# A minibinder for a WD40 repeat-like protein from Rhizoctonia solani

The surface that the binder covered on this Rhizoctonia solani WD40 repeat-like protein consisted of β-strands and connecting loops toward the end of the target sequence. It offered a strand edge with backbone groups free to form hydrogen bonds, flanked by nonpolar side chains. All structures and binding outcomes described here were computed predictions, not measurements.

Target sequence: MPGHNTTDTRPAPLVHKGHTSYVNSVAFAPDGNSLASGSWDHTVRTWDAYTPSAIGQPLTGHTGSVFSVSYSPLGDIIASGSRDKTIRLWDTTTRRQVGQPLKAHTGYVNSVAFSPDASLIASGSV

Starting binder sequence: EFAIYIKKGGEVYPVDAEEYYANDPKLKKIYEEYKEKLKKAKSLEEYRKLMEEYLKIFAEWLKENQ

Backbone model:
Amino acid sequence: MPGHNTTDTRPAPLVHKGHTSYVNSVAFAPDGNSLASGSWDHTVRTWDAYTPSAIGQPLTGHTGSVFSVSYSPLGDIIASGSRDKTIRLWDTTTRRQVGQPLKAHTGYVNSVAFSPDASLIASGSV
Amino acid sequence: EFAIYIKKGGEVYPVDAEEYYANDPKLKKIYEEYKEKLKKAKSLEEYRKLMEEYLKIFAEWLKENQ
């Protein structure tokens, strides 16, 4: 009885089939109903927290892996830090980039965070 | 390397931390302590937690000094 491969032995794709590479970071919206993800595919994506559904189109603009995503505690902005050495901010309602990329670092942006009152953003490059 | 930005009125702009700290030695000491802690962080989770801790302190300082 020759063994033949009647089924694909590779792991099944992730339930949220939007990203085309590894996911580096996830963050929940403050209301817990959605989450954001950043990936080696250079995109930020948002997902319904309770279903396999993506919310809208991918947030594109980064030209390198997205290492870190964070939600504003107000739920109004997603911040992303990237191998492209920038931070980008995304309006969660319009799904458009807010302003120009922030370029305070000479290296990769490994981490981004908001203050609890959403008035400040910090970023780190390692 | 550690950078801070103020988000105000739909605008986001960088903070020159040295200018804020020139006239407040207590804040400057705390800032320098957190810079050293960040250099010694052993994980990205610890790094993010330290950034969040300092951001809370600085946000409260701004409310009292603005």

The binder's first strand paired with the target between Ser119 and Ser125. Binder Tyr5 and Val12 lay against target Leu102 and its neighbours, while the binder's third helix set Met51, Leu55, Phe58 and Leu62 along the stretch from target Ser111 to Ser123. Each variant was made from, and compared with, the working design, meaning the best so far. All mutations were in the binder.

1. Glutamate 1 to methionine with tyrosine 5 to phenylalanine scored about level with the starting design, which was retained. Phe5 lost the hydrogen bond to the backbone of target Ala104 but still rested on Ile87, Leu102, Ala104 and Ile121, suggesting that the hydroxyl was dispensable. Met1 kept the glutamate's contacts.

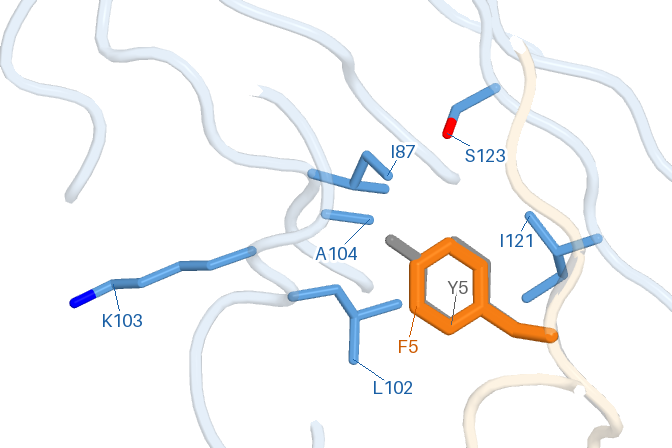
Tyrosine 5 (old side chain, gray) to phenylalanine (new, orange), with target Ile87, Leu102, Ala104 and Ile121 (blue). Dashes in these pictures mark polar contacts in a single prediction; only those that persist from model to model count as bonds in the text.

2. Isoleucine 6 to threonine with glutamate 52 to lysine scored below the working design. The smaller, polar Thr6 only grazed target Leu120, which isoleucine had covered, while Lys52 stayed against target Ala113. Either the reduced packing or the charge reversal could have been responsible.

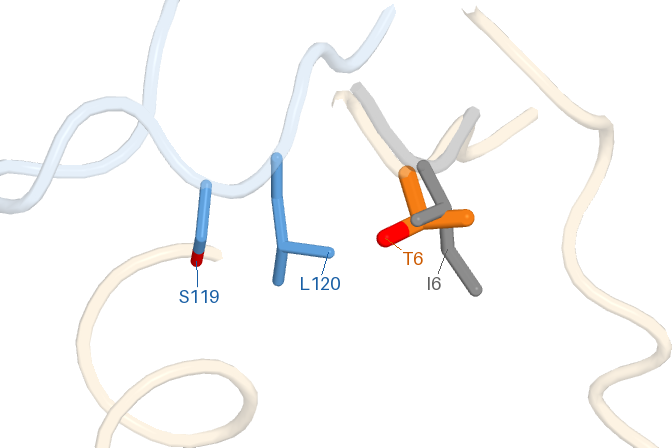
Isoleucine 6 to threonine, beside target Ser119 and Leu120.

3. Changing glutamate 1 to leucine and tyrosine 5 to isoleucine gave a variant that scored far below the working design. Ile5 still met target Leu102 and Ile121 but lost Ile87 and Ala104, and Leu1 lost target His105. A short, branched side chain probably could not span the patch as a ring did, though neither mutation was tested alone.

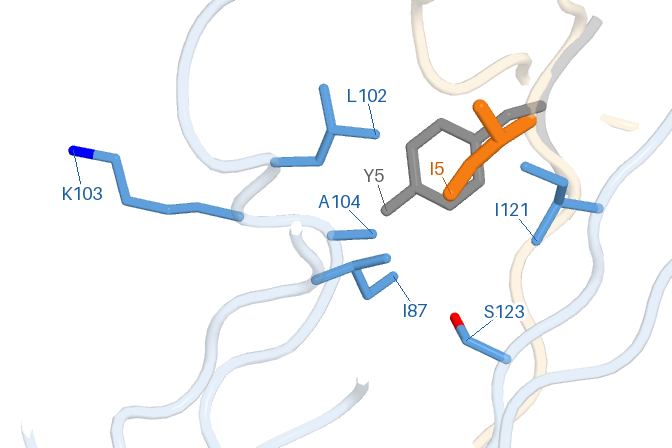
Tyrosine 5 to isoleucine, with target Ile87, Leu102, Ala104 and Ile121.

4. Lysine 7 to leucine with arginine 48 to glutamine scored about the same as the working design and was not kept. Leu7 exchanged a salt bridge to target Asp76 and contact with Ile77 for contact with Ile121, so the bridge appeared unnecessary. Gln48, a hydrogen-bond donor like arginine, preserved the bond to the backbone of target Val112.

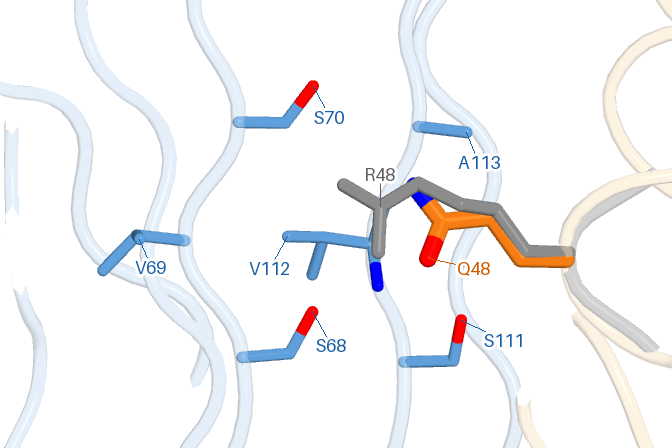
Arginine 48 to glutamine, near target Ser111, Val112 and Ala113.

5. Together, alanine 3 to aspartate, lysine 7 to alanine and phenylalanine 58 to isoleucine scored far below the working design. Asp3 gained a hydrogen bond to the backbone of target His105, and Ile58 still touched target Leu120. However, Ala7 lost target Asp76 and Ile77, and binder Glu1 no longer paired with target Ser125. The strand may have loosened at both ends.

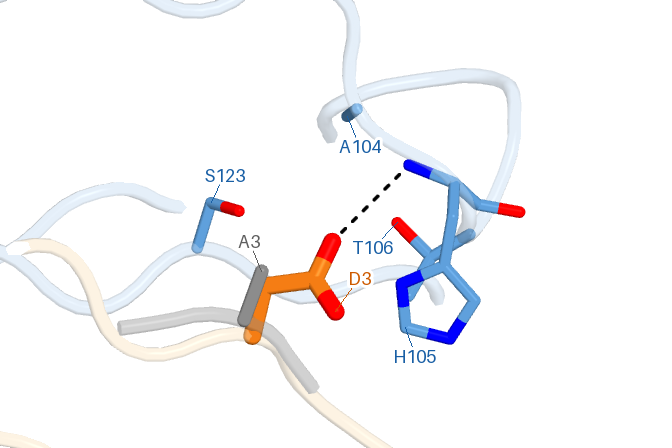
Alanine 3 to aspartate, with target Ala104, His105 and Thr106.

6. The variant combining glutamate 1 to lysine, phenylalanine 58 to histidine and alanine 59 to arginine scored far below the working design. It could not be placed reliably on the target, leaving its contacts unknown. Binder Phe58 and Ala59 had both lain near target Leu120, a surface that plausibly suited neither a polar ring nor a bulky charge.

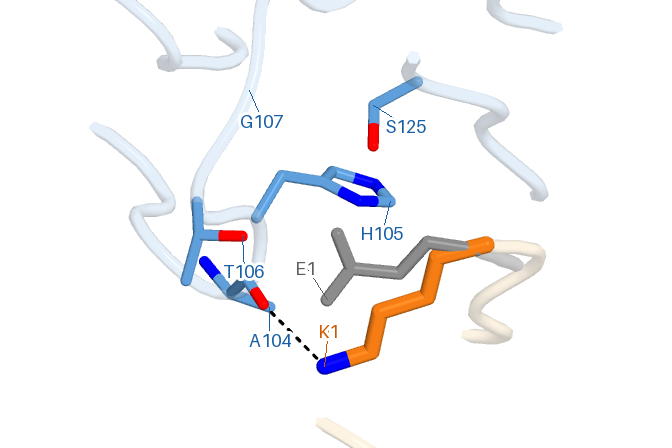
Glutamate 1 to lysine, with target His105, Thr106 and Ser125.

7. Leucine 55 to phenylalanine with lysine 56 to arginine scored far below the working design, and no dependable binding arrangement emerged. Binder Leu55 had nestled among target Phe114, Ser115, Leu120, Ile121 and Ala122, with Lys56 against target Pro116. The larger ring may have fitted poorly in so enclosed a site.

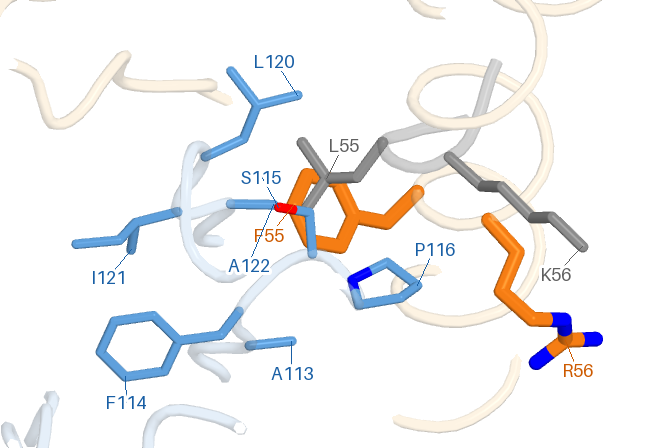
Leucine 55 to phenylalanine and lysine 56 to arginine, with target Phe114, Pro116 and Leu120.

8. With glutamate 1 to tyrosine, glycine 10 to tryptophan and glutamate 52 to leucine, the binder scored far below the working design. The contacts did not explain this: Tyr1 added target Ala104, Trp10 reached target Asp76, Ile77, Asp91 and Val98, and Leu52 kept target Ala113. Possibly the binder's loop needed the backbone freedom of glycine.

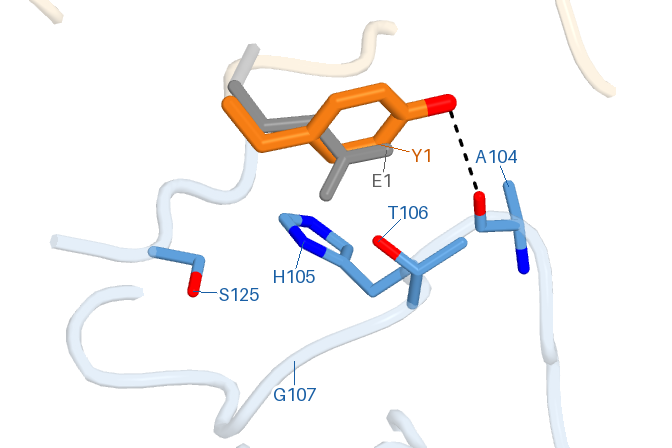
Glutamate 1 to tyrosine, beside target Ala104, His105 and Ser125.

9. Glutamate 1 to tyrosine, paired with arginine 48 to leucine, scored far below the working design. Tyr1 made the same contacts as glutamate. Leu48 leaned on target Ser111 but could not hydrogen-bond to Val112, and binder Met51 lost both of those residues, suggesting a less well seated helix.

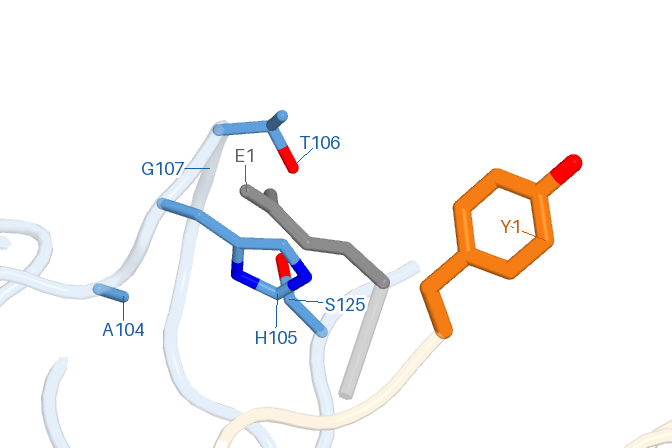
Glutamate 1 to tyrosine, with target His105, Thr106 and Ser125.

10. Isoleucine 6 to leucine, arginine 48 to leucine and lysine 63 to arginine jointly scored far below the working design. Leu6 maintained contact with target Leu120. Leu48 again gave up the hydrogen bond to target Val112, and Arg63 failed to preserve the salt bridge to target Asp117. Losing polar attachments at both ends of the helix was a plausible cause.

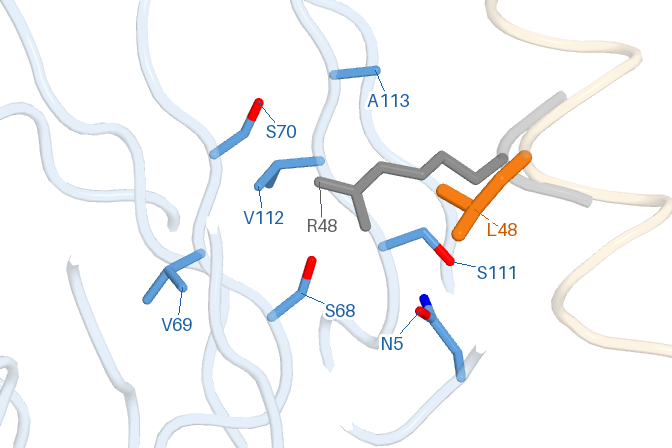
Arginine 48 to leucine, near target Ser111, Val112 and Ala113.

11. A variant carrying phenylalanine 2 to isoleucine and leucine 44 to tyrosine scored far below the working design. Ile2 largely withdrew from target Ala122. Tyr44 reached target Asn24 and Phe67, while binder Tyr47 moved from target Gly124 to Asn110. The new ring may have gained its contacts by displacing the helix.

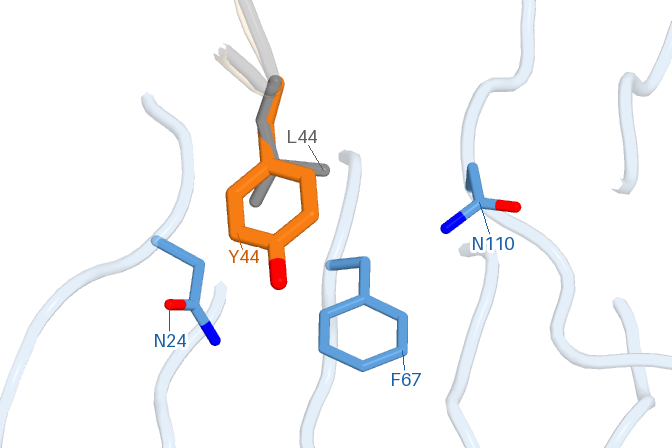
Leucine 44 to tyrosine, with target Asn24, Phe67 and Asn110 and the old binder superimposed on the new pose.

12. Arginine 48 to alanine with alanine 59 to serine scored below the working design. Ser59 made fuller contact with target Leu120, but Ala48 had no side-chain donor for target Val112. This fitted the idea that the hydrogen bond helped at this stage.

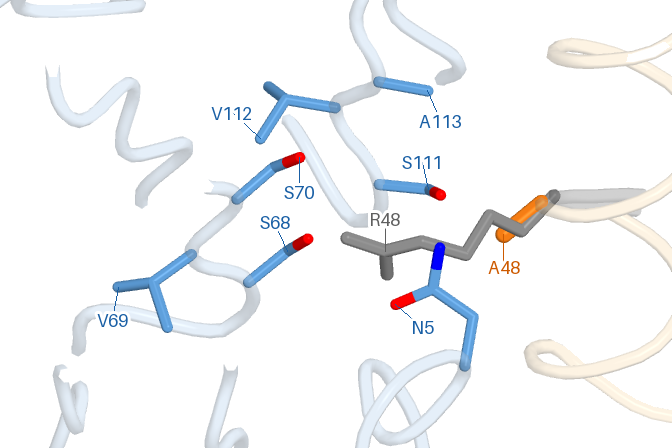
Arginine 48 to alanine, with target Ser111, Val112 and Ala113.

13. Alanine 3 to glutamate with isoleucine 6 to glutamine scored above the working design and replaced it. Ala3 had only paired with the backbone of target Ser123. Glu3 also lay along target Ala104, His105 and Thr106, hydrogen-bonding to the backbone of the latter two and to the Thr106 side chain. Its reach, longer than aspartate's, probably suited this loop, although its effect was not isolated. Gln6 kept contact with target Leu120, presumably through its methylene groups.

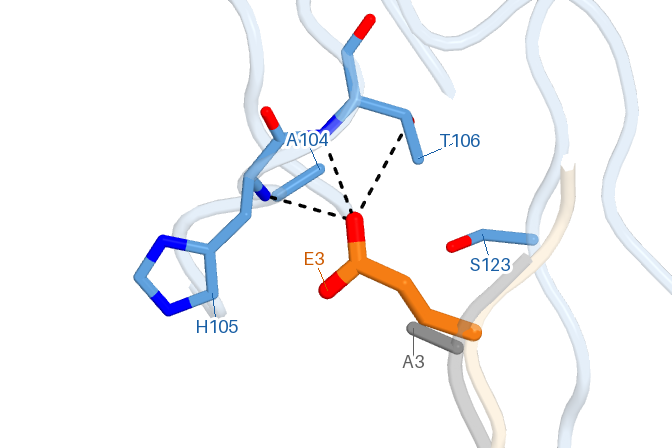
Alanine 3 to glutamate, with target Ala104, His105, Thr106 and Ser123.

14. Leucine 55 to isoleucine with lysine 63 to methionine scored far below the new working design, and the binder's placement became uncertain. Methionine could not form the salt bridge to target Asp117. Isoleucine, though the same size as leucine, branches nearer the backbone and may have mismatched the site between target Phe114 and Leu120.

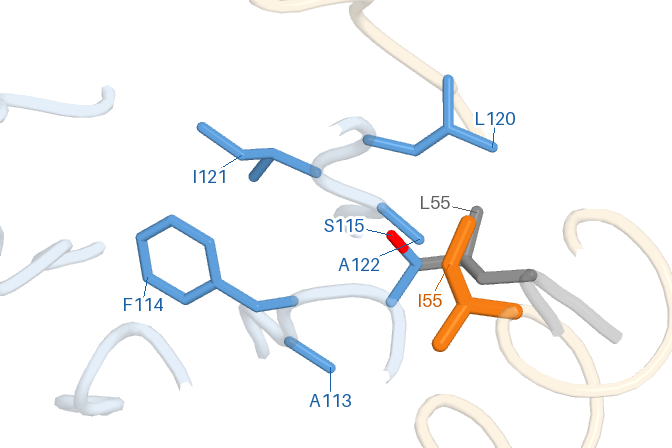
Leucine 55 to isoleucine, among target Phe114, Leu120 and Ala122.

15. The combination of glutamate 1 to histidine, glutamine 6 to tryptophan and lysine 7 to histidine scored far below the working design. Strand pairing persisted, Trp6 lay on target Leu120, and His7 exchanged target Ile77 for Phe114, Ala118 and Ile121. Binder Glu3, however, lost target Ala104 and its hydrogen bond to His105, which may have outweighed those gains.

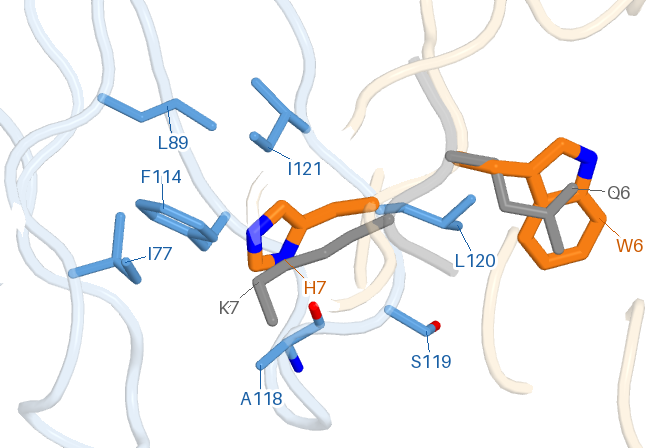
Lysine 7 to histidine and glutamine 6 to tryptophan, with target Phe114, Ala118, Leu120 and Ile121.

16. Isoleucine 4 to valine, tyrosine 5 to phenylalanine and alanine 17 to methionine scored above the working design, and all were carried forward. Val4 settled against target Leu120, which isoleucine had only brushed. Phe5 kept target Ile87 and Leu102, and Met17, in the first helix, had no persistent target contact. Since Phe5 had appeared in an earlier neutral variant, the gain perhaps came from Val4 or from packing within the binder.

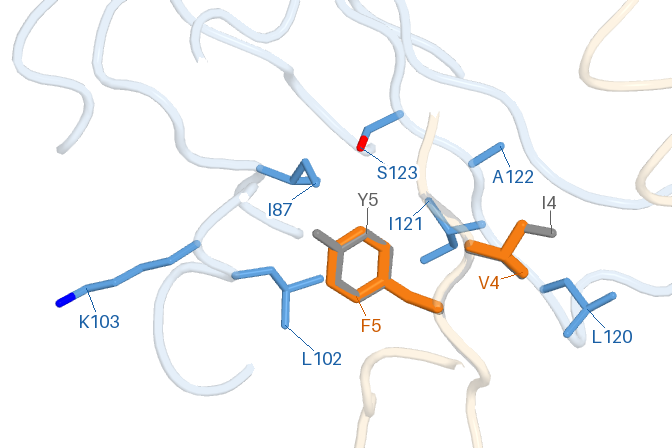
Tyrosine 5 to phenylalanine and isoleucine 4 to valine, with target Ile87, Leu102 and Leu120.

17. After lysine 56 to arginine and alanine 59 to histidine, the binder scored far below the working design. His59 pressed against the target's Ser115–Asp117 loop and hydrogen-bonded to Asp117, but Arg56 left target Pro116 and binder Lys63 lost its salt bridge. The larger residue at position 59 may have disturbed its neighbours' hold on the loop.

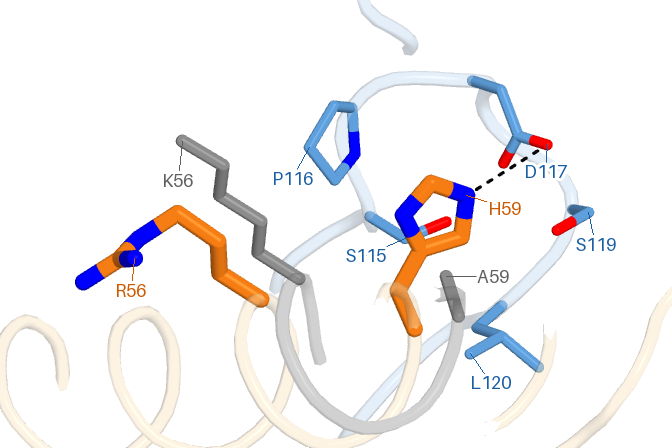
Alanine 59 to histidine and lysine 56 to arginine, beside target Ser115, Pro116 and Asp117.

18. Arginine 48 to glutamine, glutamate 52 to arginine and leucine 55 to phenylalanine together scored far below the working design. Arg48 had by then been only marginally engaged; Gln48 bonded to the backbone of target Phe67 and Asn110, while Arg52 made no lasting contact. Phe55 gained target Ala113 but lost Ile121, and binder Met51 lost target Val112 and Ala113. The ring plausibly forced the helix to shift.

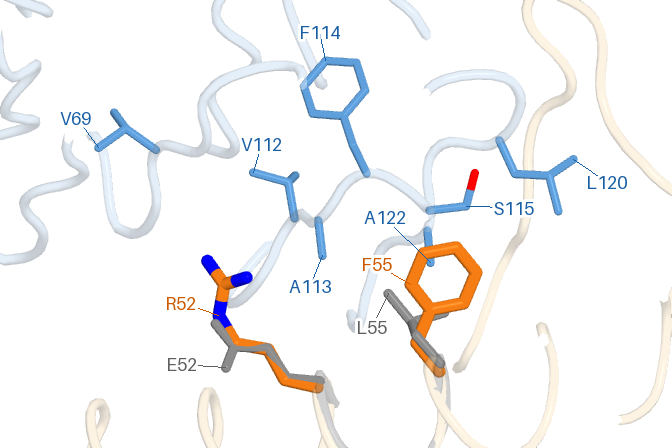
Leucine 55 to phenylalanine and glutamate 52 to arginine, with target Ala113, Phe114 and Leu120 and the old binder superimposed on the new pose.

19. Tyrosine 21 to valine with tyrosine 54 to phenylalanine scored above the working design and was adopted. Neither position touched the target consistently before or after, so the contacts offered no explanation. The more hydrophobic side chains may have improved packing among the binder's own helices.

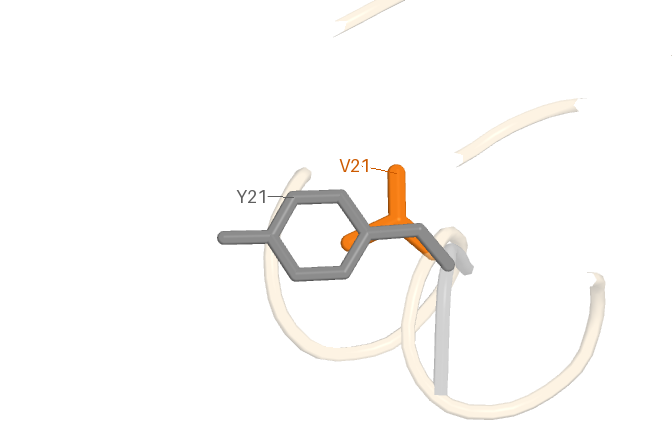
Tyrosine 21 to valine, with no target residue near enough to be drawn.

Variant 19 was the best design overall, scoring far above the start with a confidently predicted interface. It carried Glu3 and Gln6 from variant 13, Val4, Phe5 and Met17 from variant 16, and its own Val21 and Phe54.

Final binder sequence: EFEVFQKKGGEVYPVDMEEYVANDPKLKKIYEEYKEKLKKAKSLEEYRKLMEEFLKIFAEWLKENQ

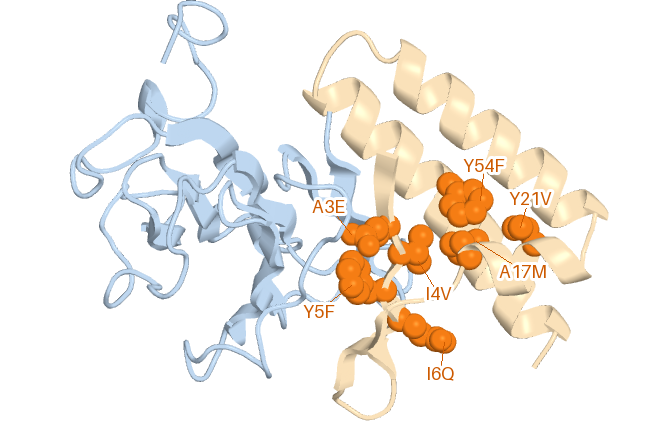
The final complex, with the target pale blue, the binder pale orange and side chains that differ from the start as orange spheres.

For this target, the predictions favored a binder strand paired with the Ser119–Ser125 edge. On that strand they preferred glutamate at position 3 for the target's Ala104–Thr106 loop, an aromatic ring at 5 for target Ile87 and Leu102, supported by binder Val12, and moderately sized side chains at 4 and 6 near target Leu120. On the helix they favored Met51 and Leu55 over the target's strands, Lys56 against target Pro116, Phe58 and Leu62 on target Leu120, and a small residue at 59. The starting salt bridges and the hydrogen bond from binder Arg48 were not among the final contacts.

The changes to avoid, all inferred from combined mutations, were reshaping binder Leu55, removing the ring at 5 or 58, adding bulk at 10 or 59, and making 48 nonpolar. Extra contacts from large side chains often accompanied poorer predicted binding, whereas modest changes away from the interface could improve it.